# Reading an antibody interface on a TOBE domain

The target is a TOBE domain-containing protein from Dermacoccus: MAGHSGFIGSPAMNLFEVPIKDGKVLLGTSSIPMPTSANPKANRVTLGIRPEDLAPADEGLKVDVVMVEELGADAYVYGKTQADGEEYQVMARVDGRRPPKKGDTIFFAPKTDHIHLFDVETGERVND

The starting binder is an antibody Fv: VH: EVQLVESGGGLVQPGGSLRLSCAASGFPISFSILHWVRQAPGKGLEWVGLINTFFGQTIYDPKFQDRATISADNSKNTAYLQMNSLRAEDTAVYYCAREYALVIAYWGQGTLVTVSS VL: DIQMTQSPSSLSASVGDRVTITCRASRDIDDRLNWYQQKPGKAPKVLIYYTDRLLEGVPSRFSGSGSGTDYTLTISSLQPEDFATYYCLQDEDVPWTFGQGTKVEIK

Folding the sequences together gives this model.
Amino acid sequence: MAGHSGFIGSPAMNLFEVPIKDGKVLLGTSSIPMPTSANPKANRVTLGIRPEDLAPADEGLKVDVVMVEELGADAYVYGKTQADGEEYQVMARVDGRRPPKKGDTIFFAPKTDHIHLFDVETGERVND
Amino acid sequence: EVQLVESGGGLVQPGGSLRLSCAASGFPISFSILHWVRQAPGKGLEWVGLINTFFGQTIYDPKFQDRATISADNSKNTAYLQMNSLRAEDTAVYYCAREYALVIAYWGQGTLVTVSS
Amino acid sequence: DIQMTQSPSSLSASVGDRVTITCRASRDIDDRLNWYQQKPGKAPKVLIYYTDRLLEGVPSRFSGSGSGTDYTLTISSLQPEDFATYYCLQDEDVPWTFGQGTKVEIK
Repeated sequence: MAGHSGFIGSPAMNLFEVPIKDGKVLLGTSSIPMPTSANPKANRVTLGIRPEDLAPADEGLKVDVVMVEELGADAYVYGKTQADGEEYQVMARVDGRRPPKKGDTIFFAPKTDHIHLFDVETGERVND
Repeated sequence: EVQLVESGGGLVQPGGSLRLSCAASGFPISFSILHWVRQAPGKGLEWVGLINTFFGQTIYDPKFQDRATISADNSKNTAYLQMNSLRAEDTAVYYCAREYALVIAYWGQGTLVTVSS
Repeated sequence: DIQMTQSPSSLSASVGDRVTITCRASRDIDDRLNWYQQKPGKAPKVLIYYTDRLLEGVPSRFSGSGSGTDYTLTISSLQPEDFATYYCLQDEDVPWTFGQGTKVEIK
């Protein structure tokens, strides 16, 4: 996903093209309220979530773990997931003391006040 | 053991081009983020750009965007930095570095590029 | 681009001294600040990530602190092996930018 003239997310940001319904962004089983400052021009948006803003949960975004990297007290999970019928590669930060292993399936929930939204066509940020 | 070895440095004429290699061992570059960082003699560190083979993207500092290309060859476990239209200010040691757990943590020893007429 | 202003640019200190190095970002970087040590002829080595998290094996005399735009690296009791150049790096937004460095020299 390449922007026209500008920056789209940071190097480690997870990007999902997902639908907007009833003022909420839909990711897996999660419904994320649109920030009041957001002004999307369509019924879809590019949703950006940093690895540290995906938290392990009992439900949400189902991730099949491909690789785990451990650094200090943290571990980073690299995996694959499905969102709105499309496959995505995903990164998430977890506690490094008991990290998941390659081949595990784990669920993540987004920190809803830490999302980034971009216009699907232009790549321009649509939230503050 | 994670190891990165840069090569391809040397003396280059102004206006010329260079292609630096970063041979990786101890990890597959096909699931990695590799950075290029340079350091002019006696000066500080400057980020050039990265390749994220996991997401399939390359990102550059805008000042290099129109003359730099970062690429990878997974079969050789090697990343590359191509730079064109070289100037004297491009004289630097060029490092290849692996991002690990979102931190630029493993560095090669660098390769020196000197741009001089 | 986020500018990182590091100070001082150099300092002279004795073994046992407390050393403080600061970095100021031109805008809020949300704690995404890393500290590197570089010795002559060597590549940089990461000491601290995400403001205050020490890498395994980094001596506890190193500590990081700060928030928003102002960040600090502290060496509580300088040792002979700590004479080096120190860099901060912000990784909030591309381009990732380093401070200009602080050279810590023996007095």

The site combines strand residues such as E69, Y76, Y78 and M91 with loop residues such as P11, R50 and E52. Antibody residues carry H: or L: for the heavy or light chain, and target residues have no prefix. Numbering is sequential along each chain.

Every structure here is a model, and every verdict on binding is a prediction drawn from it, not a measurement. Each mutant is compared with the parent sequence, the best design up to that point.

## CDR-H2 and the patch around L71

The first mutant is H:N52D/H:F55W/L:Y49F. H:N52 has no steady contact, H:F55 rests on Q89 and M91, and L:Y49 lies against L71, hydrogen bonding to its backbone and to D74. The mutant ranks level with the parent sequence, which stays. The tryptophan reaches further, to A12, M13 and N14, while L:F49 keeps touching L71 without the hydrogen bonds. Gains and losses may cancel.

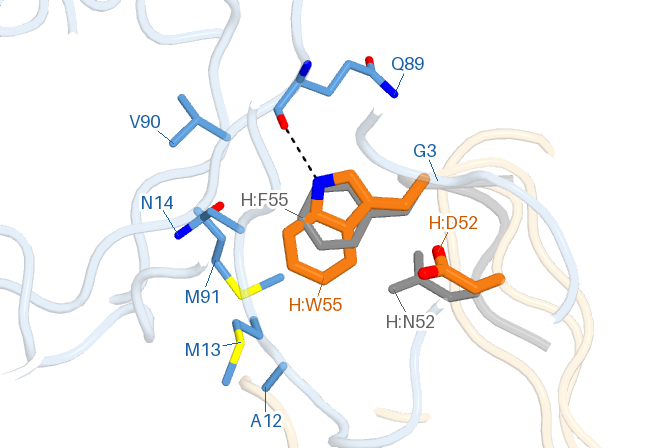
H:F55W and H:N52D near target A12, M13, N14, Q89 and M91, with old side chains gray, new ones orange and target residues blue. Dashes in these pictures mark polar contacts in a single prediction; the text goes by what most predictions agree on, which may be fewer bonds.

H:V103S/L:R53P replaces a valine touching L71 and an arginine that forms a salt bridge with D74, close to the like-charged R93. It ranks far lower, and no reliable binding pose emerges. Lost hydrophobic contact, lost charge pairing or proline's backbone constraint could each be responsible.

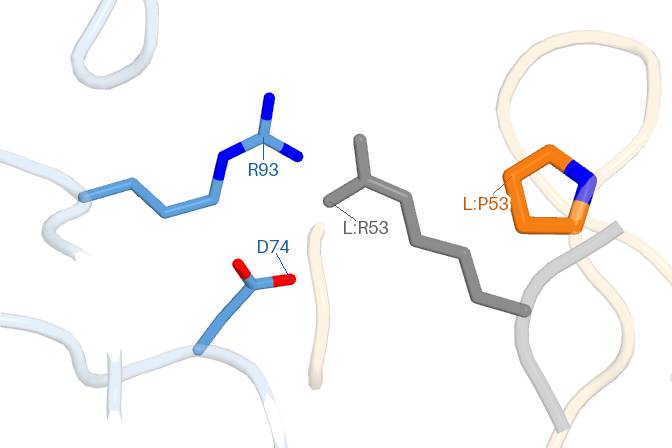
L:R53P with target D74 and R93.

## The light chain at R50 and the G9–A12 loop

In L:D30Y/L:E92D/L:V94S, the old L:D30 has no stable partner, L:E92 pairs with R50, and L:V94 touches P11. This mutant ranks higher and becomes the parent sequence. In a shifted pose, L:Y30 lies against R50 and H116, L:D92 keeps the salt bridge and makes a backbone hydrogen bond with A12, and L:S94 hydrogen bonds to S10. A ring beside arginine is plausible chemistry, but the credit belongs to the set.

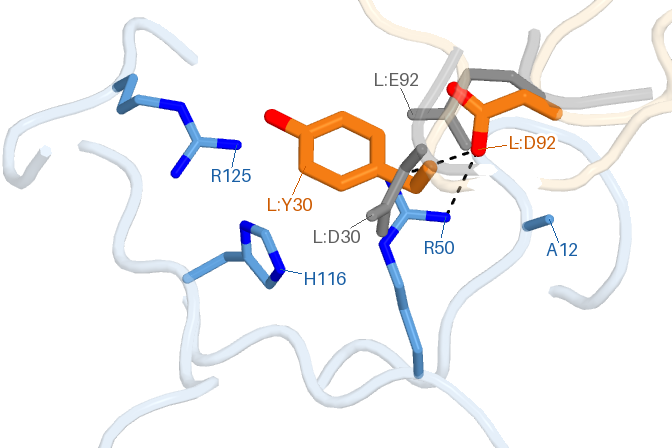
L:E92D and L:D30Y near target A12, R50 and H116, with the old binder overlaid on the new pose.

## Aromatics facing Q89 and G9

H:F55Q swaps the ring on Q89 for a polar amide. The ranking holds steady, and the parent sequence is kept. Glutamine only grazes Q89, so the ring seems to contribute little here.

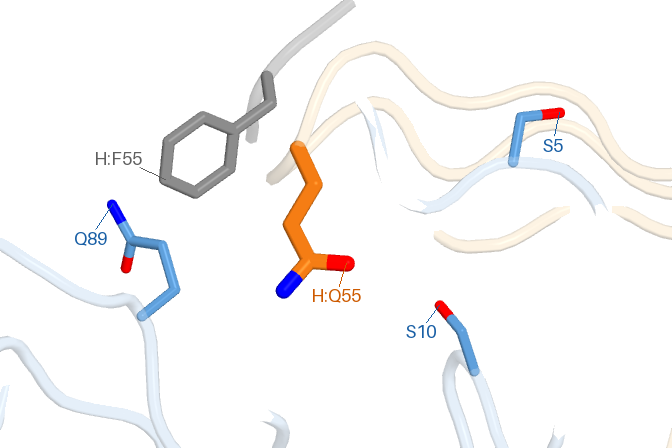
H:F55Q with target S5, S10 and Q89.

L:W96T shrinks a tryptophan that leans on G9. It ranks about even and is not carried forward. Threonine just brushes S10, and L:Y30 loses H116, suggesting that both old contacts are dispensable in this background.

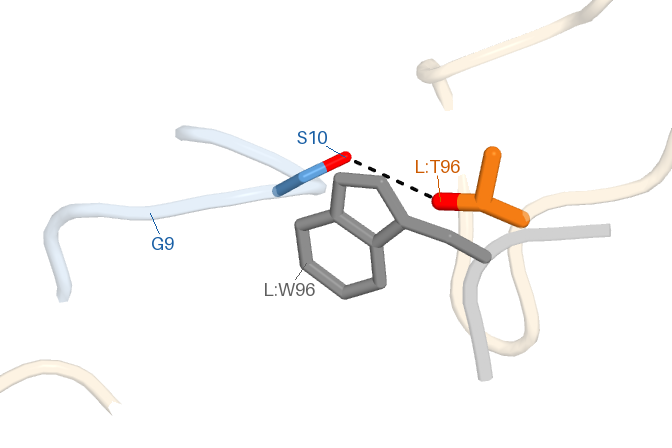
L:W96T with target G9 and S10.

## The centre of the site and its flanks

H:L102R puts a charge in place of a CDR-H3 leucine touching P51, Y76 and M91. It ranks higher, giving a new parent sequence. Arginine stays against Y76 and M91 without forming a salt bridge, while nearby L:R32 gains one with E52 and a hydrogen bond to Y76. Its long stem may preserve the packing while letting the neighbours settle differently.

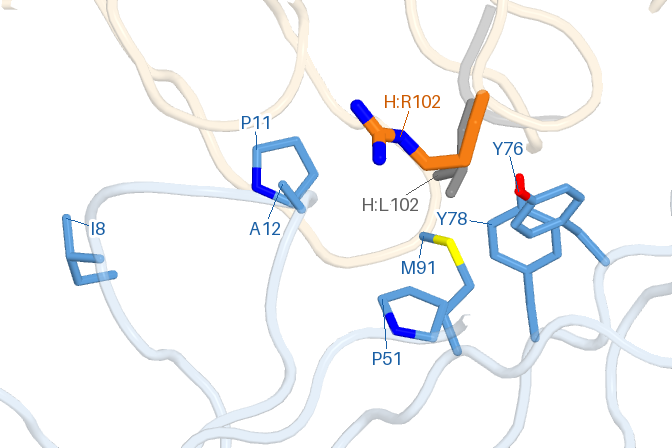
H:L102R among target P51, Y76, Y78 and M91.

L:Y49L replaces the framework tyrosine on L71 with a smaller hydrophobic residue. The mutant ranks much lower. Leucine still meets L71, but the pose moves, separating H:V103 from L71 and loosening H:A101 against E69. The flat ring may help seat CDR-H3.

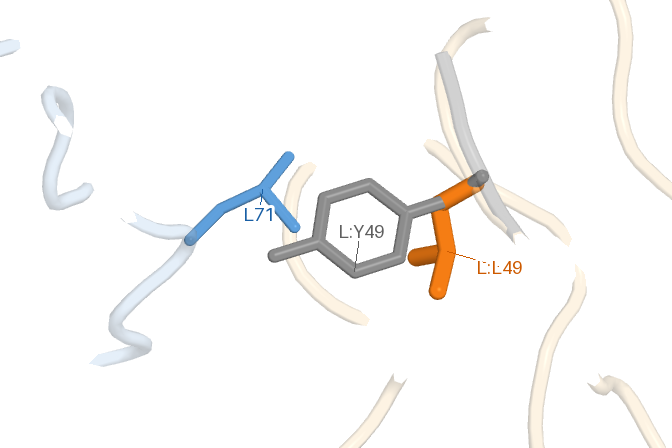
L:Y49L beside target L71, with the old binder overlaid on the new pose.

H:F31E/H:F54I changes two phenylalanines, the first skimming M67 and the second resting on V66 and Y78. The pair ranks higher and takes over as the parent sequence. H:E31 forms a salt bridge with K102, H:I54 fits against M67 and Y78, and H:F55 also reaches Y78. Trading a marginal ring contact for a charge pair looks useful, though neither replacement is tested alone.

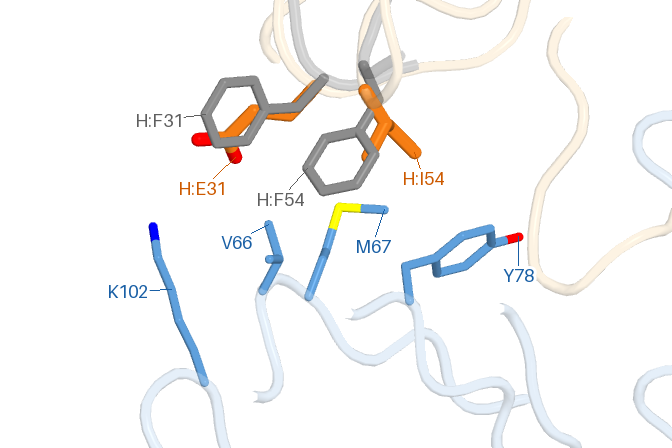
H:F54I and H:F31E with target V66, M67, Y78 and K102.

## CDR-H3 along E69 and E70

H:Y100I replaces a tyrosine that lies along E69 and E70 and hydrogen bonds to the E70 backbone. The rank is essentially unchanged, so the tyrosine stays. Isoleucine contacts L71 instead, and L:Y49 gains hydrogen bonds to D74 and the A73 backbone, perhaps compensating.

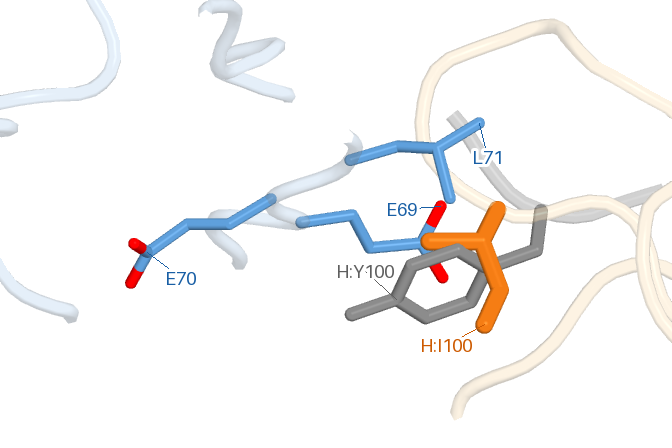
H:Y100I with target E69, E70 and L71.

H:R98Q neutralizes an arginine that now only just reaches E69. This ranks lower. Glutamine finds no lasting contact, and L:W96 slips off P11. Arginine may offer longer-range attraction to the acidic strand, or help shape its own loop.

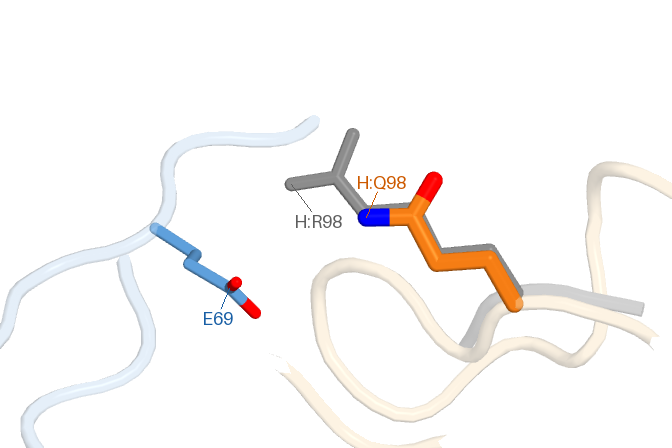
H:R98Q with target E69.

## The edges at M67 and S10, and the L71 patch

H:I54V/L:S94T shortens the isoleucine on M67 and Y78 and enlarges a serine lightly touching G9 and S10. The combination ranks below the parent sequence. Threonine nestles against S10 with a hydrogen bond, but valine loses Y78 and scarcely reaches M67. That thinner packing may be the cost, although L:W96 also leaves P11.

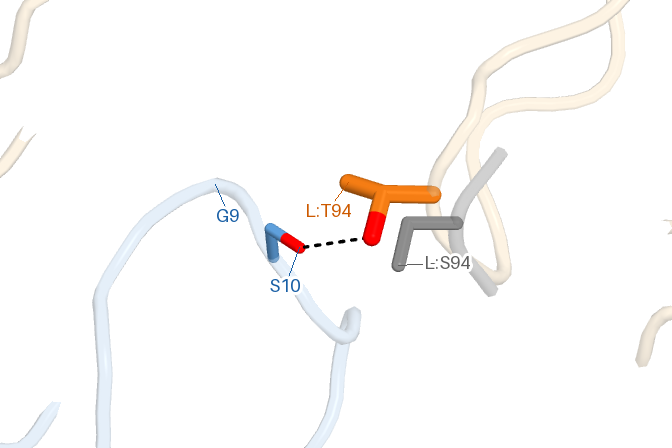
L:S94T with target G9 and S10.

L:Y49I puts a branched side chain in place of the ring on L71. It ranks far lower. Isoleucine makes no steady contact, and H:V103 and H:A101 lose the same packing as with leucine. Since phenylalanine is tolerated in the first mutant, the ring probably matters more than the hydroxyl.

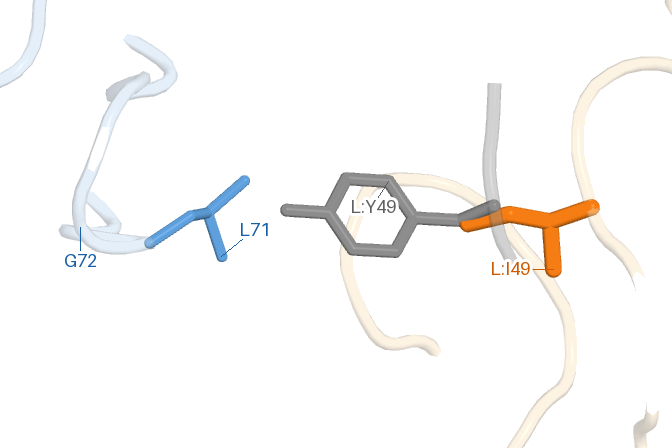
L:Y49I with target L71 and G72.

## Around Y76, Y78 and R50

H:F55M/H:E99D/L:D91S alters the ring on Y78 and Q89, a glutamate grazing E69 and Y78, and an aspartate grazing A12. It ranks lower. Methionine keeps the ring's partners and adds G79, and serine remains marginal. H:D99, however, sits near the like-charged E69, and CDR-H3 loses packing against E69 and L71, so repulsion is one possible cause.

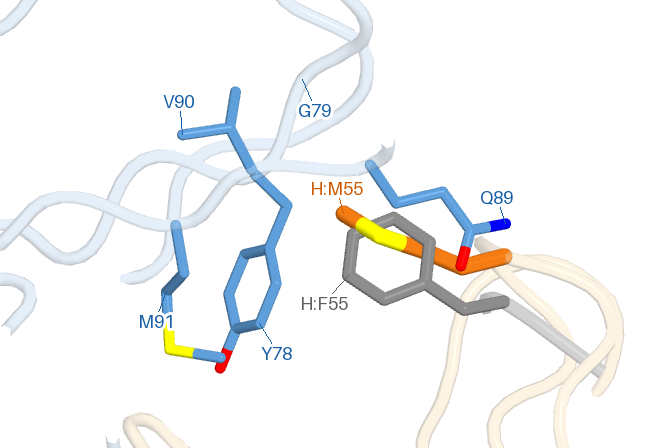
H:F55M with target Y78, G79 and Q89.

H:F55Y/H:A101S/H:R102S changes that same ring, an alanine touching E69 and L71, and the arginine spanning A12, Y76 and M91. The result ranks much lower, even though H:Y55 adds hydrogen bonds to the G79 and V90 backbones and H:S101 keeps alanine's contacts. H:S102 retains Y76 and hydrogen bonds to R93, but loses A12 and M91. A short side chain may leave the centre underfilled.

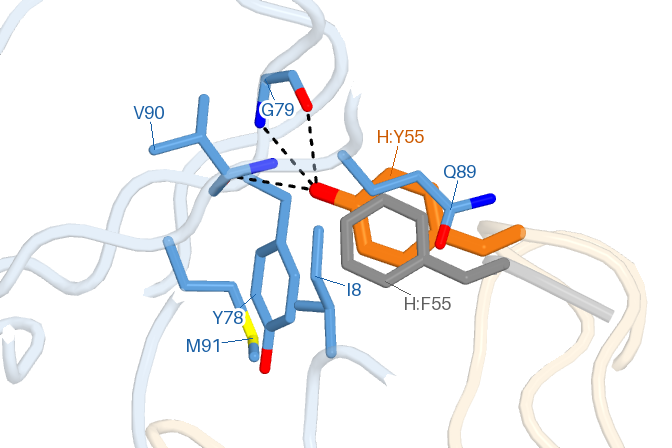
H:F55Y with target Y78, G79, Q89, V90 and M91.

H:R102L/L:Y30D/L:D92E restores three starting residues, replacing the central arginine, the tyrosine on R50 and H116, and the aspartate paired with R50. It ranks far below the parent sequence. Leucine touches only Y76. Both acids form salt bridges with R50, but L:D30 also approaches the negative E52. Lost packing and crowded charges plausibly outweigh the added pairing.

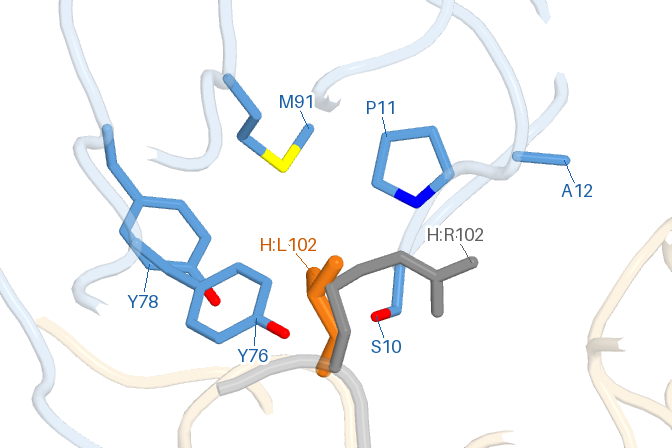
H:R102L among target A12, Y76, Y78 and M91.

## CDR-L2 against E52 and R93

L:Y50L replaces a tyrosine lying against E52 and R93. This mutant ranks much lower. Leucine touches the same residues, so the contacts do not readily explain the drop. Tyrosine's shape and polar tip may suit these charged neighbours better.

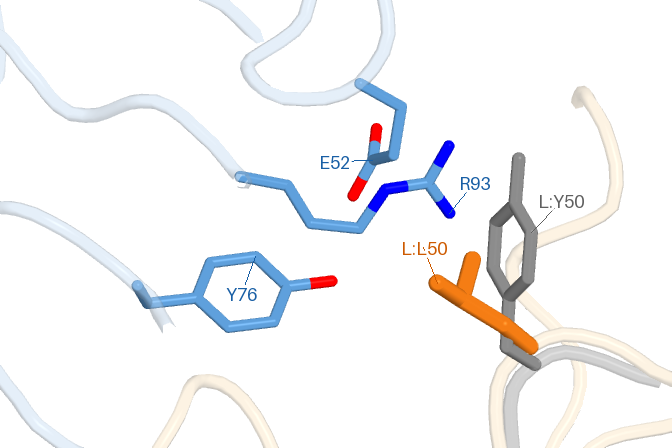
L:Y50L with target E52, Y76 and R93.

H:I54H/H:E99G/L:Y50W changes the isoleucine on M67 and Y78, the glutamate skimming E69 and Y78, and the same tyrosine. It ranks far lower. Tryptophan keeps E52 and R93, but histidine merely brushes V66 and glycine hardly meets E69. The pose shifts, breaking the H:E31 salt bridge with K102, and no single replacement can be blamed.

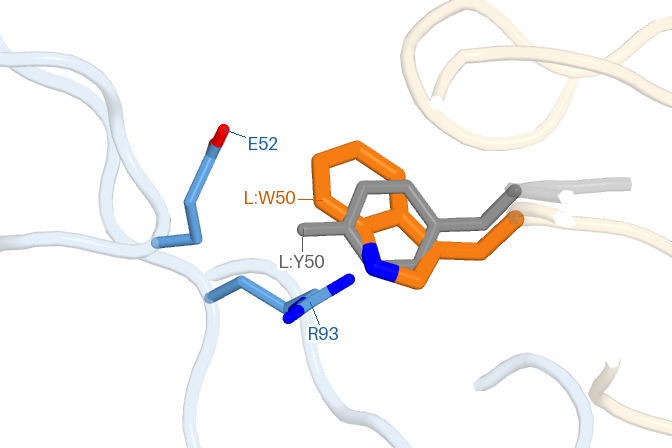
L:Y50W with target E52 and R93.

## What this target wants

The best design carries H:F31E/H:F54I/H:L102R and L:D30Y/L:E92D/L:V94S. It ranks far higher than the start, with a confidently predicted interface.

Its sequence is: VH: EVQLVESGGGLVQPGGSLRLSCAASGFPISESILHWVRQAPGKGLEWVGLINTIFGQTIYDPKFQDRATISADNSKNTAYLQMNSLRAEDTAVYYCAREYARVIAYWGQGTLVTVSS VL: DIQMTQSPSSLSASVGDRVTITCRASRDIYDRLNWYQQKPGKAPKVLIYYTDRLLEGVPSRFSGSGSGTDYTLTISSLQPEDFATYYCLQDDDSPWTFGQGTKVEIK

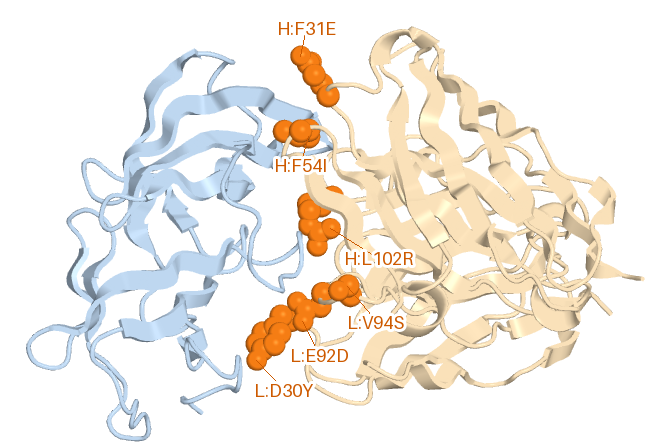
The whole final complex, with the target pale blue, the binder pale orange and side chains that differ from the start as orange spheres.

The predictions most clearly favor arginine at H:102 against Y76 and M91, an aromatic ring at L:49 on L71, tyrosine at L:50 against E52 and R93, and arginine at H:98 near E69.

With evidence only from grouped replacements, they also favor glutamate at H:31 for K102, isoleucine at H:54 for M67 and Y78, and tyrosine at L:30 with aspartate at L:92 around R50. H:V103 on L71 and L:R53 beside D74 are worth keeping. H:55, H:100 and L:96 each tolerate a quite different side chain.

The models argue against aliphatic replacements for the tyrosines at L:49 and L:50 and, more tentatively, against shortening H:54 or H:102 or pushing acids toward E52 and E69. Extra hydrogen bonds and salt bridges do not reliably improve predicted binding when the packing around Y76 and L71 gives way.